# Side-chain chemistry at the interface of a minibinder and a DUF1993 protein

A site built largely from loops asks a binder to satisfy exposed backbone groups while also covering nonpolar side chains that lie among charged ones. The DUF1993 domain-containing protein from Agarivorans posed this problem, with acidic and aromatic residues interspersed along loops beside a helical surface. All structures and effects on binding described here came from computation rather than experiment.

Target sequence: MTDPKPNKLYQLSVPLFLHYLNQLDELLSDMQLFAEEQGLSEAQLLAAKLADDMFPLGQQISTAIGFSLRCCLPLAGQDIENFSPELISYQSLQQQLHSSVRCLQQLKAEQFEQSTPSNISTQAGFAKLSLSPSEYLQQYMLPNFFFHYTMSYAILRQQGMPLSKQNFDGYHQYPAGFSF

Starting minibinder, 65 residues: LERRAEADIRELADTRSAEELEEILRANGLAPFLKRLETEEDLREFYFWALFQGDQALAVPARKR

Modelled complex:
């Protein structure tokens, strides 16, 4: 029996999403503490938004989590499923995130070589797209994941939460008392 | 939370009353989007897309269109 070599699609997708979903899990915990300290209700914080025509914080977080599965499942040759709650709360977002992480952790690298379709059909608003797997991952799904992930970070920063790029990516380090 | 396929979310969007869908969307802070929905079909499609696709197609900043 031969061991397959690691697949670039797998290495560029599943570990990346697991890393940033871990950062998002920490943000979910930290924002609850922040809300308590500021006297903000759960509904007030989750409804915060950058503009009336943009998703509020709770929806931004839920959508970011959803893009991780919408990306990885088709690349692994599986139908898209998600764990989106009907009613967004701290608890339901944590449940969505943990269930999504478990789903991603069950994917195997060989699926991204053996079961990946040659093209993936998806819908972006009213546009129908048919993209190669690498185009789907790199040009569509990753940018949309980070769009909503970044919106979540930005809304929390606007609310006064003392976040920095350390919270965003887990790689940056700063002296105590600095926020960048 | 239970795993949901596209067909399951579409079934929810089709079988809940319009009043239920509006209550859920308002509870999630999406009331401003309700003003832009002209028909019950628009409401049901927005509910589906918010839960399943996460699409902001109805309200995109002008510079990104």

Each variant was made from, and compared with, the best design up to that point, called the reference.

## The binder's N-terminal loop and central helices

The swap A5T, in the binder's N-terminal loop, was predicted to boost binding and entered the reference. Alanine had only grazed target I80 and E81, whereas threonine rested against E81. Its larger, branched side chain probably filled space that a methyl group could not.

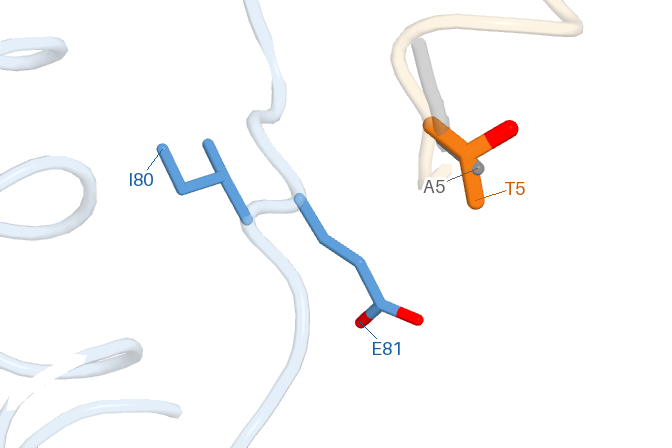
The A5T swap beside target I80 and E81, with the old side chain in gray, the new one in orange and target residues in blue. Throughout, dashed lines are the polar contacts of just the one model drawn; the description keeps to bonds found in a majority of the models.

Combining F33W in helix 3 with A62N in the C-terminal loop left the ranking about the same, and the reference was kept. Tryptophan covered target D53, M54 and F55 just as phenylalanine had, while binder position 62 gave up a marginal contact with target F126. The larger ring appeared to be tolerated without finding new partners.

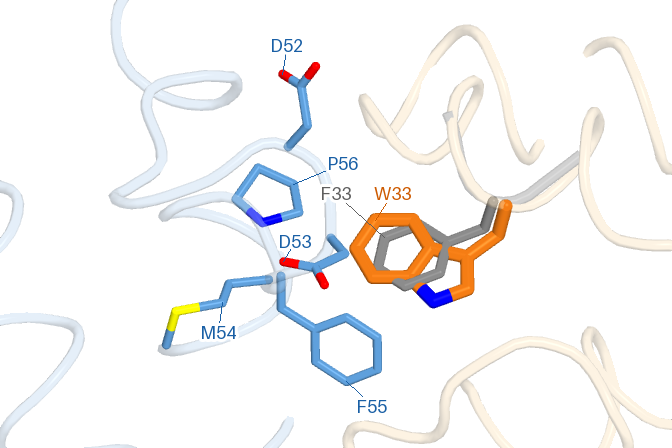
F33W beside the target stretch from D52 to P56.

A variant carrying G29S, just before helix 3, and F52Y, in helix 4, ranked worse. Serine kept the backbone hydrogen bond to target K49 and added packing against target A47 and P56. Tyrosine stayed on target I80 and also engaged N82. Elsewhere, however, binder L1 lost target F83 and Q95, and binder I24 lost target L87. These losses may have outweighed the local gains, though neither swap could be singled out.

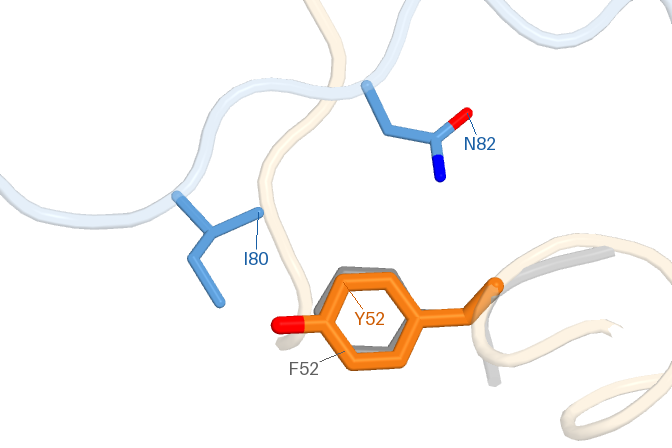
F52Y with target I80 and N82.

## Around the target loop from I80 to I88

R4F, in the N-terminal loop, was expected to hurt binding. The arginine had paired its backbone with that of target N82 and hydrogen-bonded to the backbone of target S84. A phenyl ring cannot donate such a side-chain bond, but the variant could not be placed reliably on the target, so its contacts remained unknown.

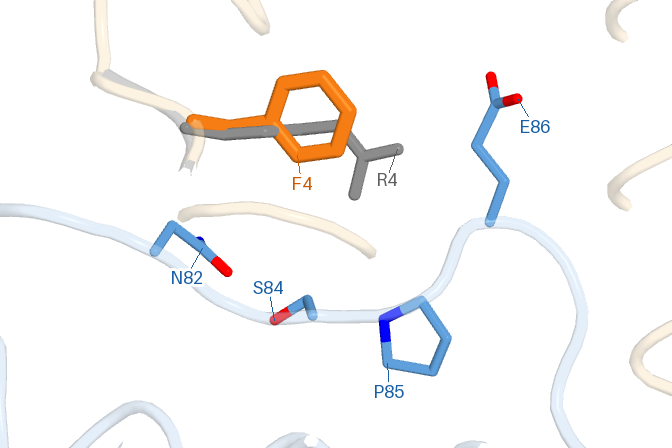
R4F near target N82, S84, P85 and E86.

The helix 2 swap N28H gave a far poorer predicted binder. Asparagine had hydrogen-bonded to the backbone of target E86 and I88 while lying against I88. No dependable model of the histidine complex emerged. Plausibly, the bulkier imidazole could not reproduce the geometry with which a small amide met the target backbone.

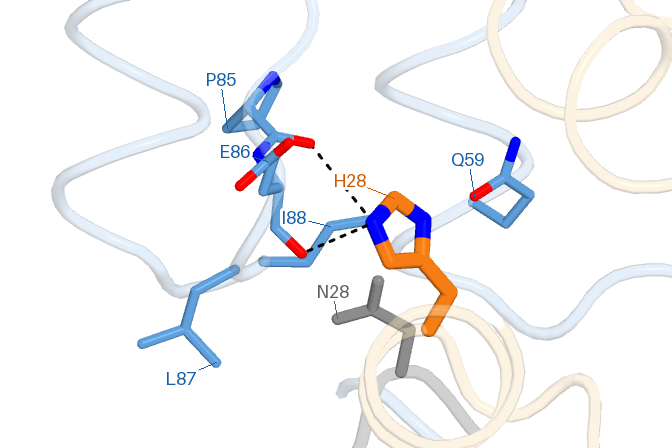
N28H with target Q59 and the loop from P85 to I88.

At a loop position on the binder, R16V was predicted to diminish binding. Arginine had formed a salt bridge with target E86, whereas the short, uncharged valine made no lasting contact. Binder Y47 also lost its hydrogen bond to E86. Binder R4 picked up a salt bridge to the same carboxylate, apparently without making up the difference.

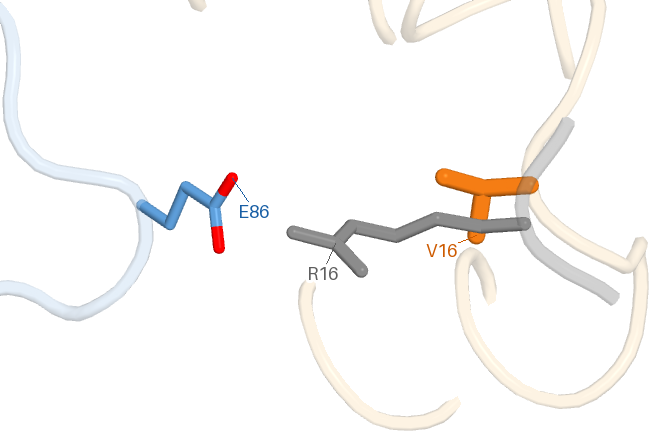
R16V and target E86.

With A50F in helix 4, the design ranked better and became the reference. The backbone hydrogen bond to target Q59 persisted, and the new ring also lay against that residue. Binder Q53 exchanged a hydrogen bond to target R70 for one to S62 and gained packing with target G66 and S84. The added burial probably outweighed the losses, which included contacts with target L87 and G125.

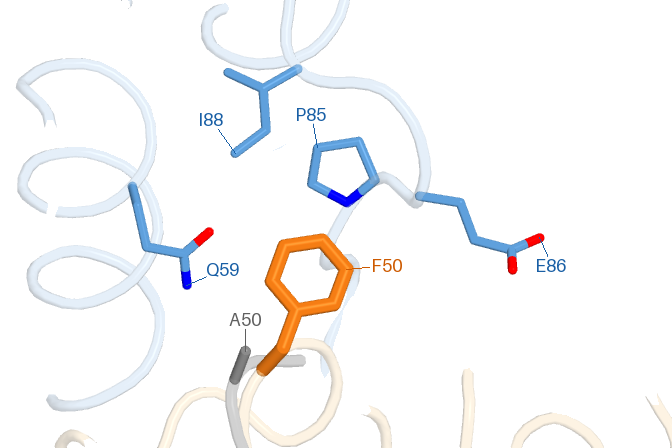
A50F among target Q59, P85, E86 and I88.

R4I was expected to reduce affinity sharply. Isoleucine preserved the backbone pairing with target N82 but lost the hydrogen bond to the backbone of target S84. Together with R4F, this suggested that binder position 4 needed a long, polar side chain, which nonpolar bulk could not replace.

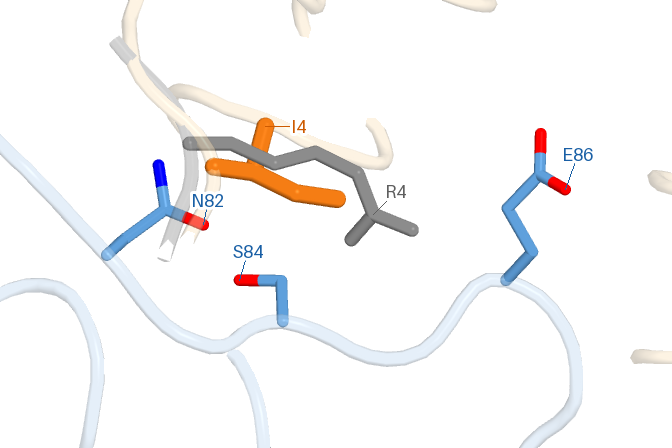
R4I near target N82, S84 and E86.

Returning to helix 4, F52I ranked far worse. The backbone hydrogen bond to target N82 survived, but the packing against target I80 disappeared. Binder T5 also lost target E81, and binder Q53 lost contacts with target G66 and R70. Hydrophobicity alone seemed insufficient here, perhaps because isoleucine branches close to the backbone and lacks the reach of a flat ring.

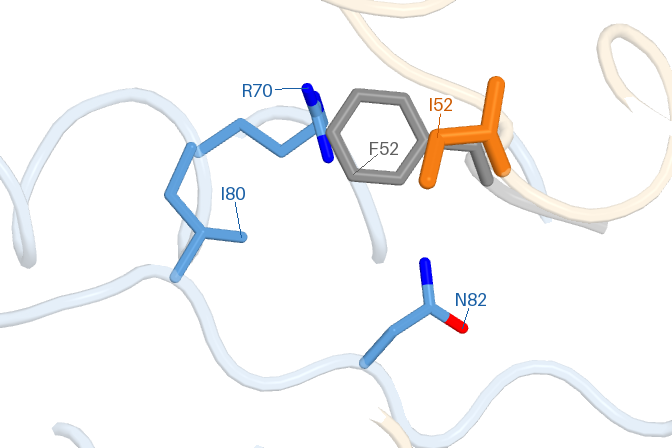
F52I with target R70, I80 and N82.

Together, L51K in helix 4 and D55N in the following loop were predicted to diminish binding greatly. Leucine had packed against target S84 and E86, with backbone hydrogen bonds to N82 and S84. Lysine made hydrogen bonds to target S84 and the P85 backbone but supplied none of that packing. At binder position 55, a hydrogen bond to target Y140 gave way to glancing contacts with target F55, A124 and G125. Either loss could have been responsible.

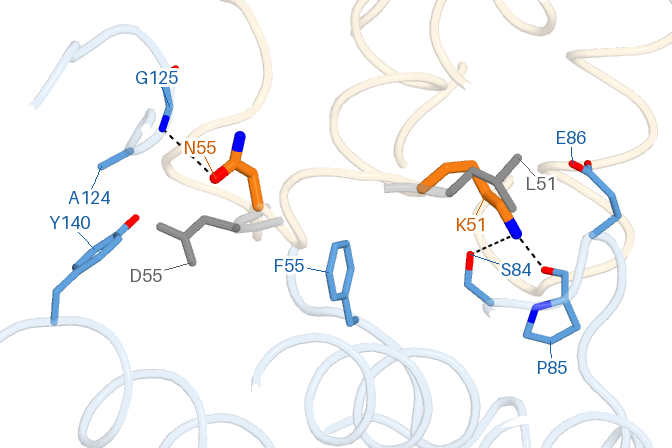
L51K and D55N with target F55, S84 to E86, A124, G125 and Y140.

Pairing R3V in the N-terminal loop with F52L produced a much poorer predicted binder. Arginine had lain along target E81 and F83 and formed a salt bridge with E81, while phenylalanine had covered target I80. The variant's placement was too uncertain to assign new contacts. Removal of the charge and removal of the ring were both plausible causes, the latter in keeping with F52I.

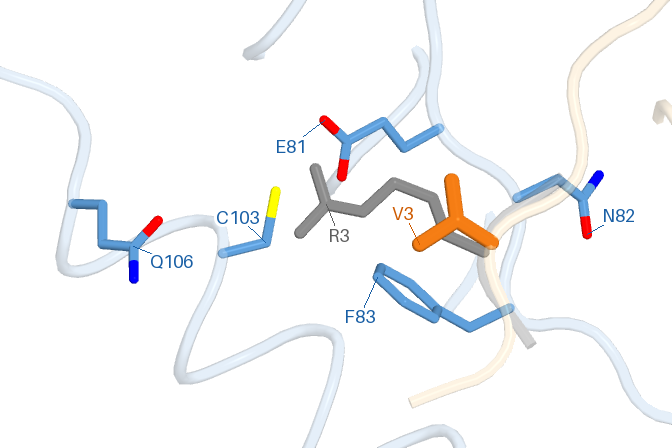
R3V near target E81, N82 and F83.

## Target F55, F126 and the edges of the site

The helix 3 swap F33A was expected to reduce affinity. Phenylalanine had spanned target D53, M54 and F55, and alanine held on to none of them. Given the apparent tolerance of tryptophan, this patch seemed to favor a broad side chain able to lie across the loop.

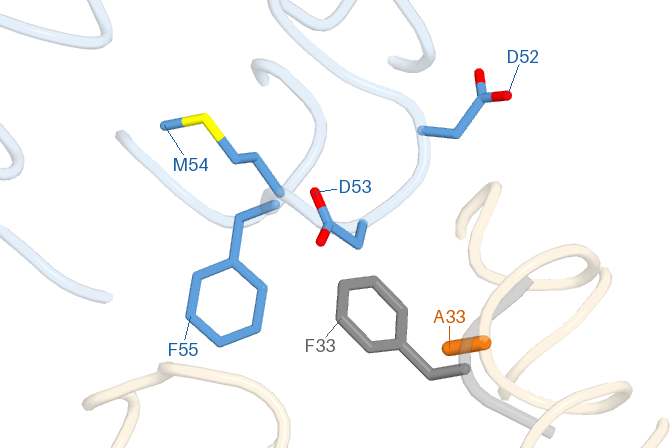
F33A beside target D52, D53, M54 and F55.

Two swaps in the C-terminal loop, D55P and V60R, were expected to enhance affinity, and both passed into the reference. Proline gave up aspartate's hydrogen bond to target Y140 and settled against target F55 and Q59. Arginine had no stable partner where valine had brushed target F126. Binder Q53 gained contacts with target R70 and Q123, and binder I24 regained target L87, although binder L30, F33 and F50 lost some interactions. Proline's rigid, nonpolar ring offered a reasonable explanation, but its effect was not separated from that of V60R.

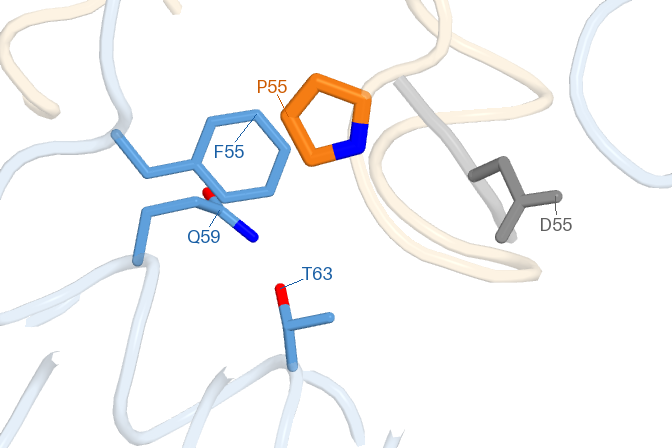
D55P with target F55, Q59 and T63, the old binder superimposed on the new pose.

Further along that loop, P61Y ranked worse. Proline had made no persistent contact, whereas tyrosine reached target F126, and binder F52 and L58 gained contacts too. Binder Q56, however, lost its hydrogen bond to the backbone of target G125. The contacts did not clearly explain the result; proline may have helped to shape the loop.

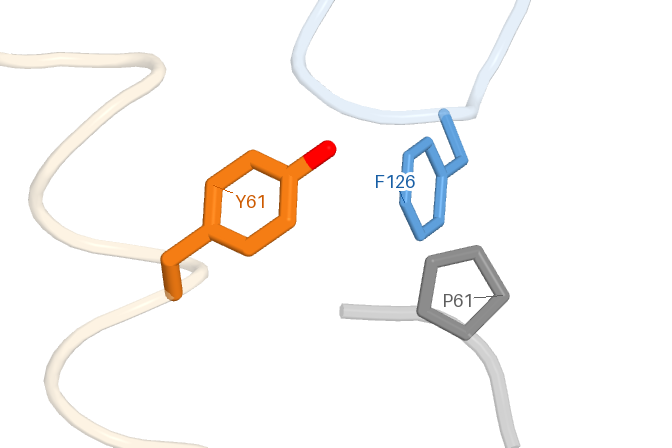
P61Y and target F126, the old binder superimposed on the new pose.

F33I combined with P61W was expected to hurt binding severely. Isoleucine lost the helix 3 contact with target F55, and tryptophan, like the proline before it, found no regular partner. Hydrogen bonds from binder F52 to target N82 and from binder Q53 to target Q123 also vanished. The outcome agreed with those of F33A and P61Y, without revealing each swap's share.

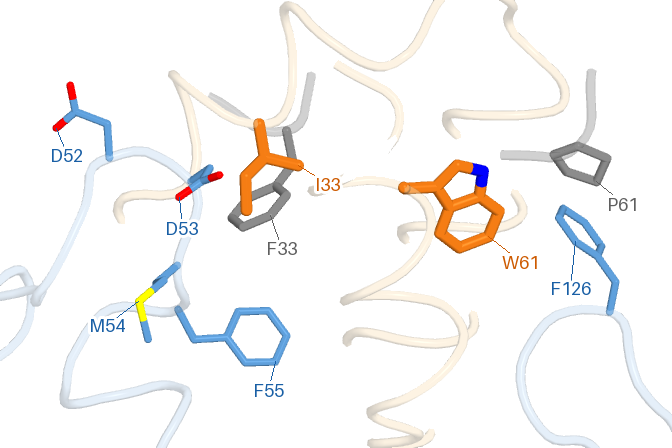
F33I and P61W with target D52 to F55 and F126.

The variant with L1M at the N-terminus and Q56G in the C-terminal loop was a poorer predicted binder. Methionine retained target F83 and Q95 and traded P85 for S92 and Q96. Glycine lost glutamine's hydrogen bond to the backbone of target G125, and binder Q53 lost contacts with target R70 and Q123. A looser C-terminal loop was one possible cause, although L1M may also have contributed.

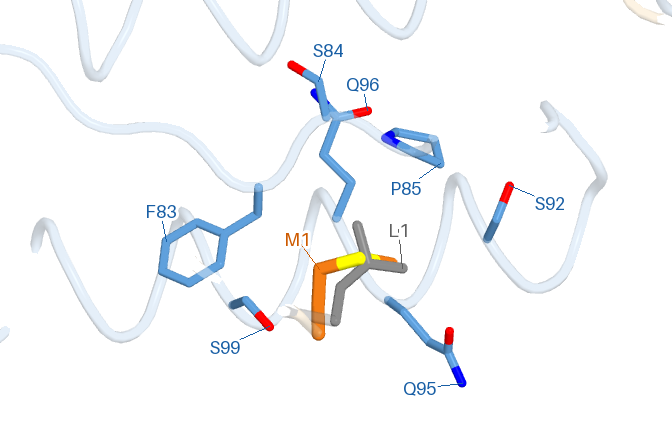
L1M among target F83, P85, S92, Q95 and Q96.

## The interface as a whole

The best design carried A5T, A50F, D55P and V60R. It ranked far better than the starting minibinder, and its interface was predicted with confidence.

Final sequence: LERRTEADIRELADTRSAEELEEILRANGLAPFLKRLETEEDLREFYFWFLFQGPQALARPARKR

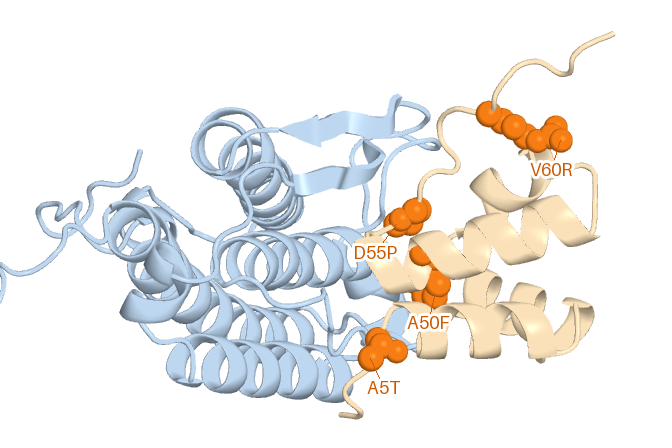
The final complex, with the target in pale blue, the binder in pale orange and side chains that differ from the start as orange spheres.

The predictions favored a binder that gripped the target loop from I80 to I88 with both polar and nonpolar groups. The polar part comprised a small amide at binder position 28, bonded to the target backbone, and arginines at positions 4 and 16, paired with target E86. The nonpolar part called for phenylalanine at position 52 against target I80 and at position 50 against target Q59 and E86, with threonine at position 5 adding packing on target E81. An aromatic ring at position 33 suited the patch around target F55. Binder R3, L51, P55 and Q56 also appeared useful, though only on the evidence of paired swaps.

The predictions disfavored nonpolar replacements for the interface arginines, histidine at binder position 28, aliphatic side chains at positions 33 and 52, and large aromatics in place of binder P61. Extra local contact was not enough in itself, since variants that gained it while losing interactions elsewhere could still rank worse.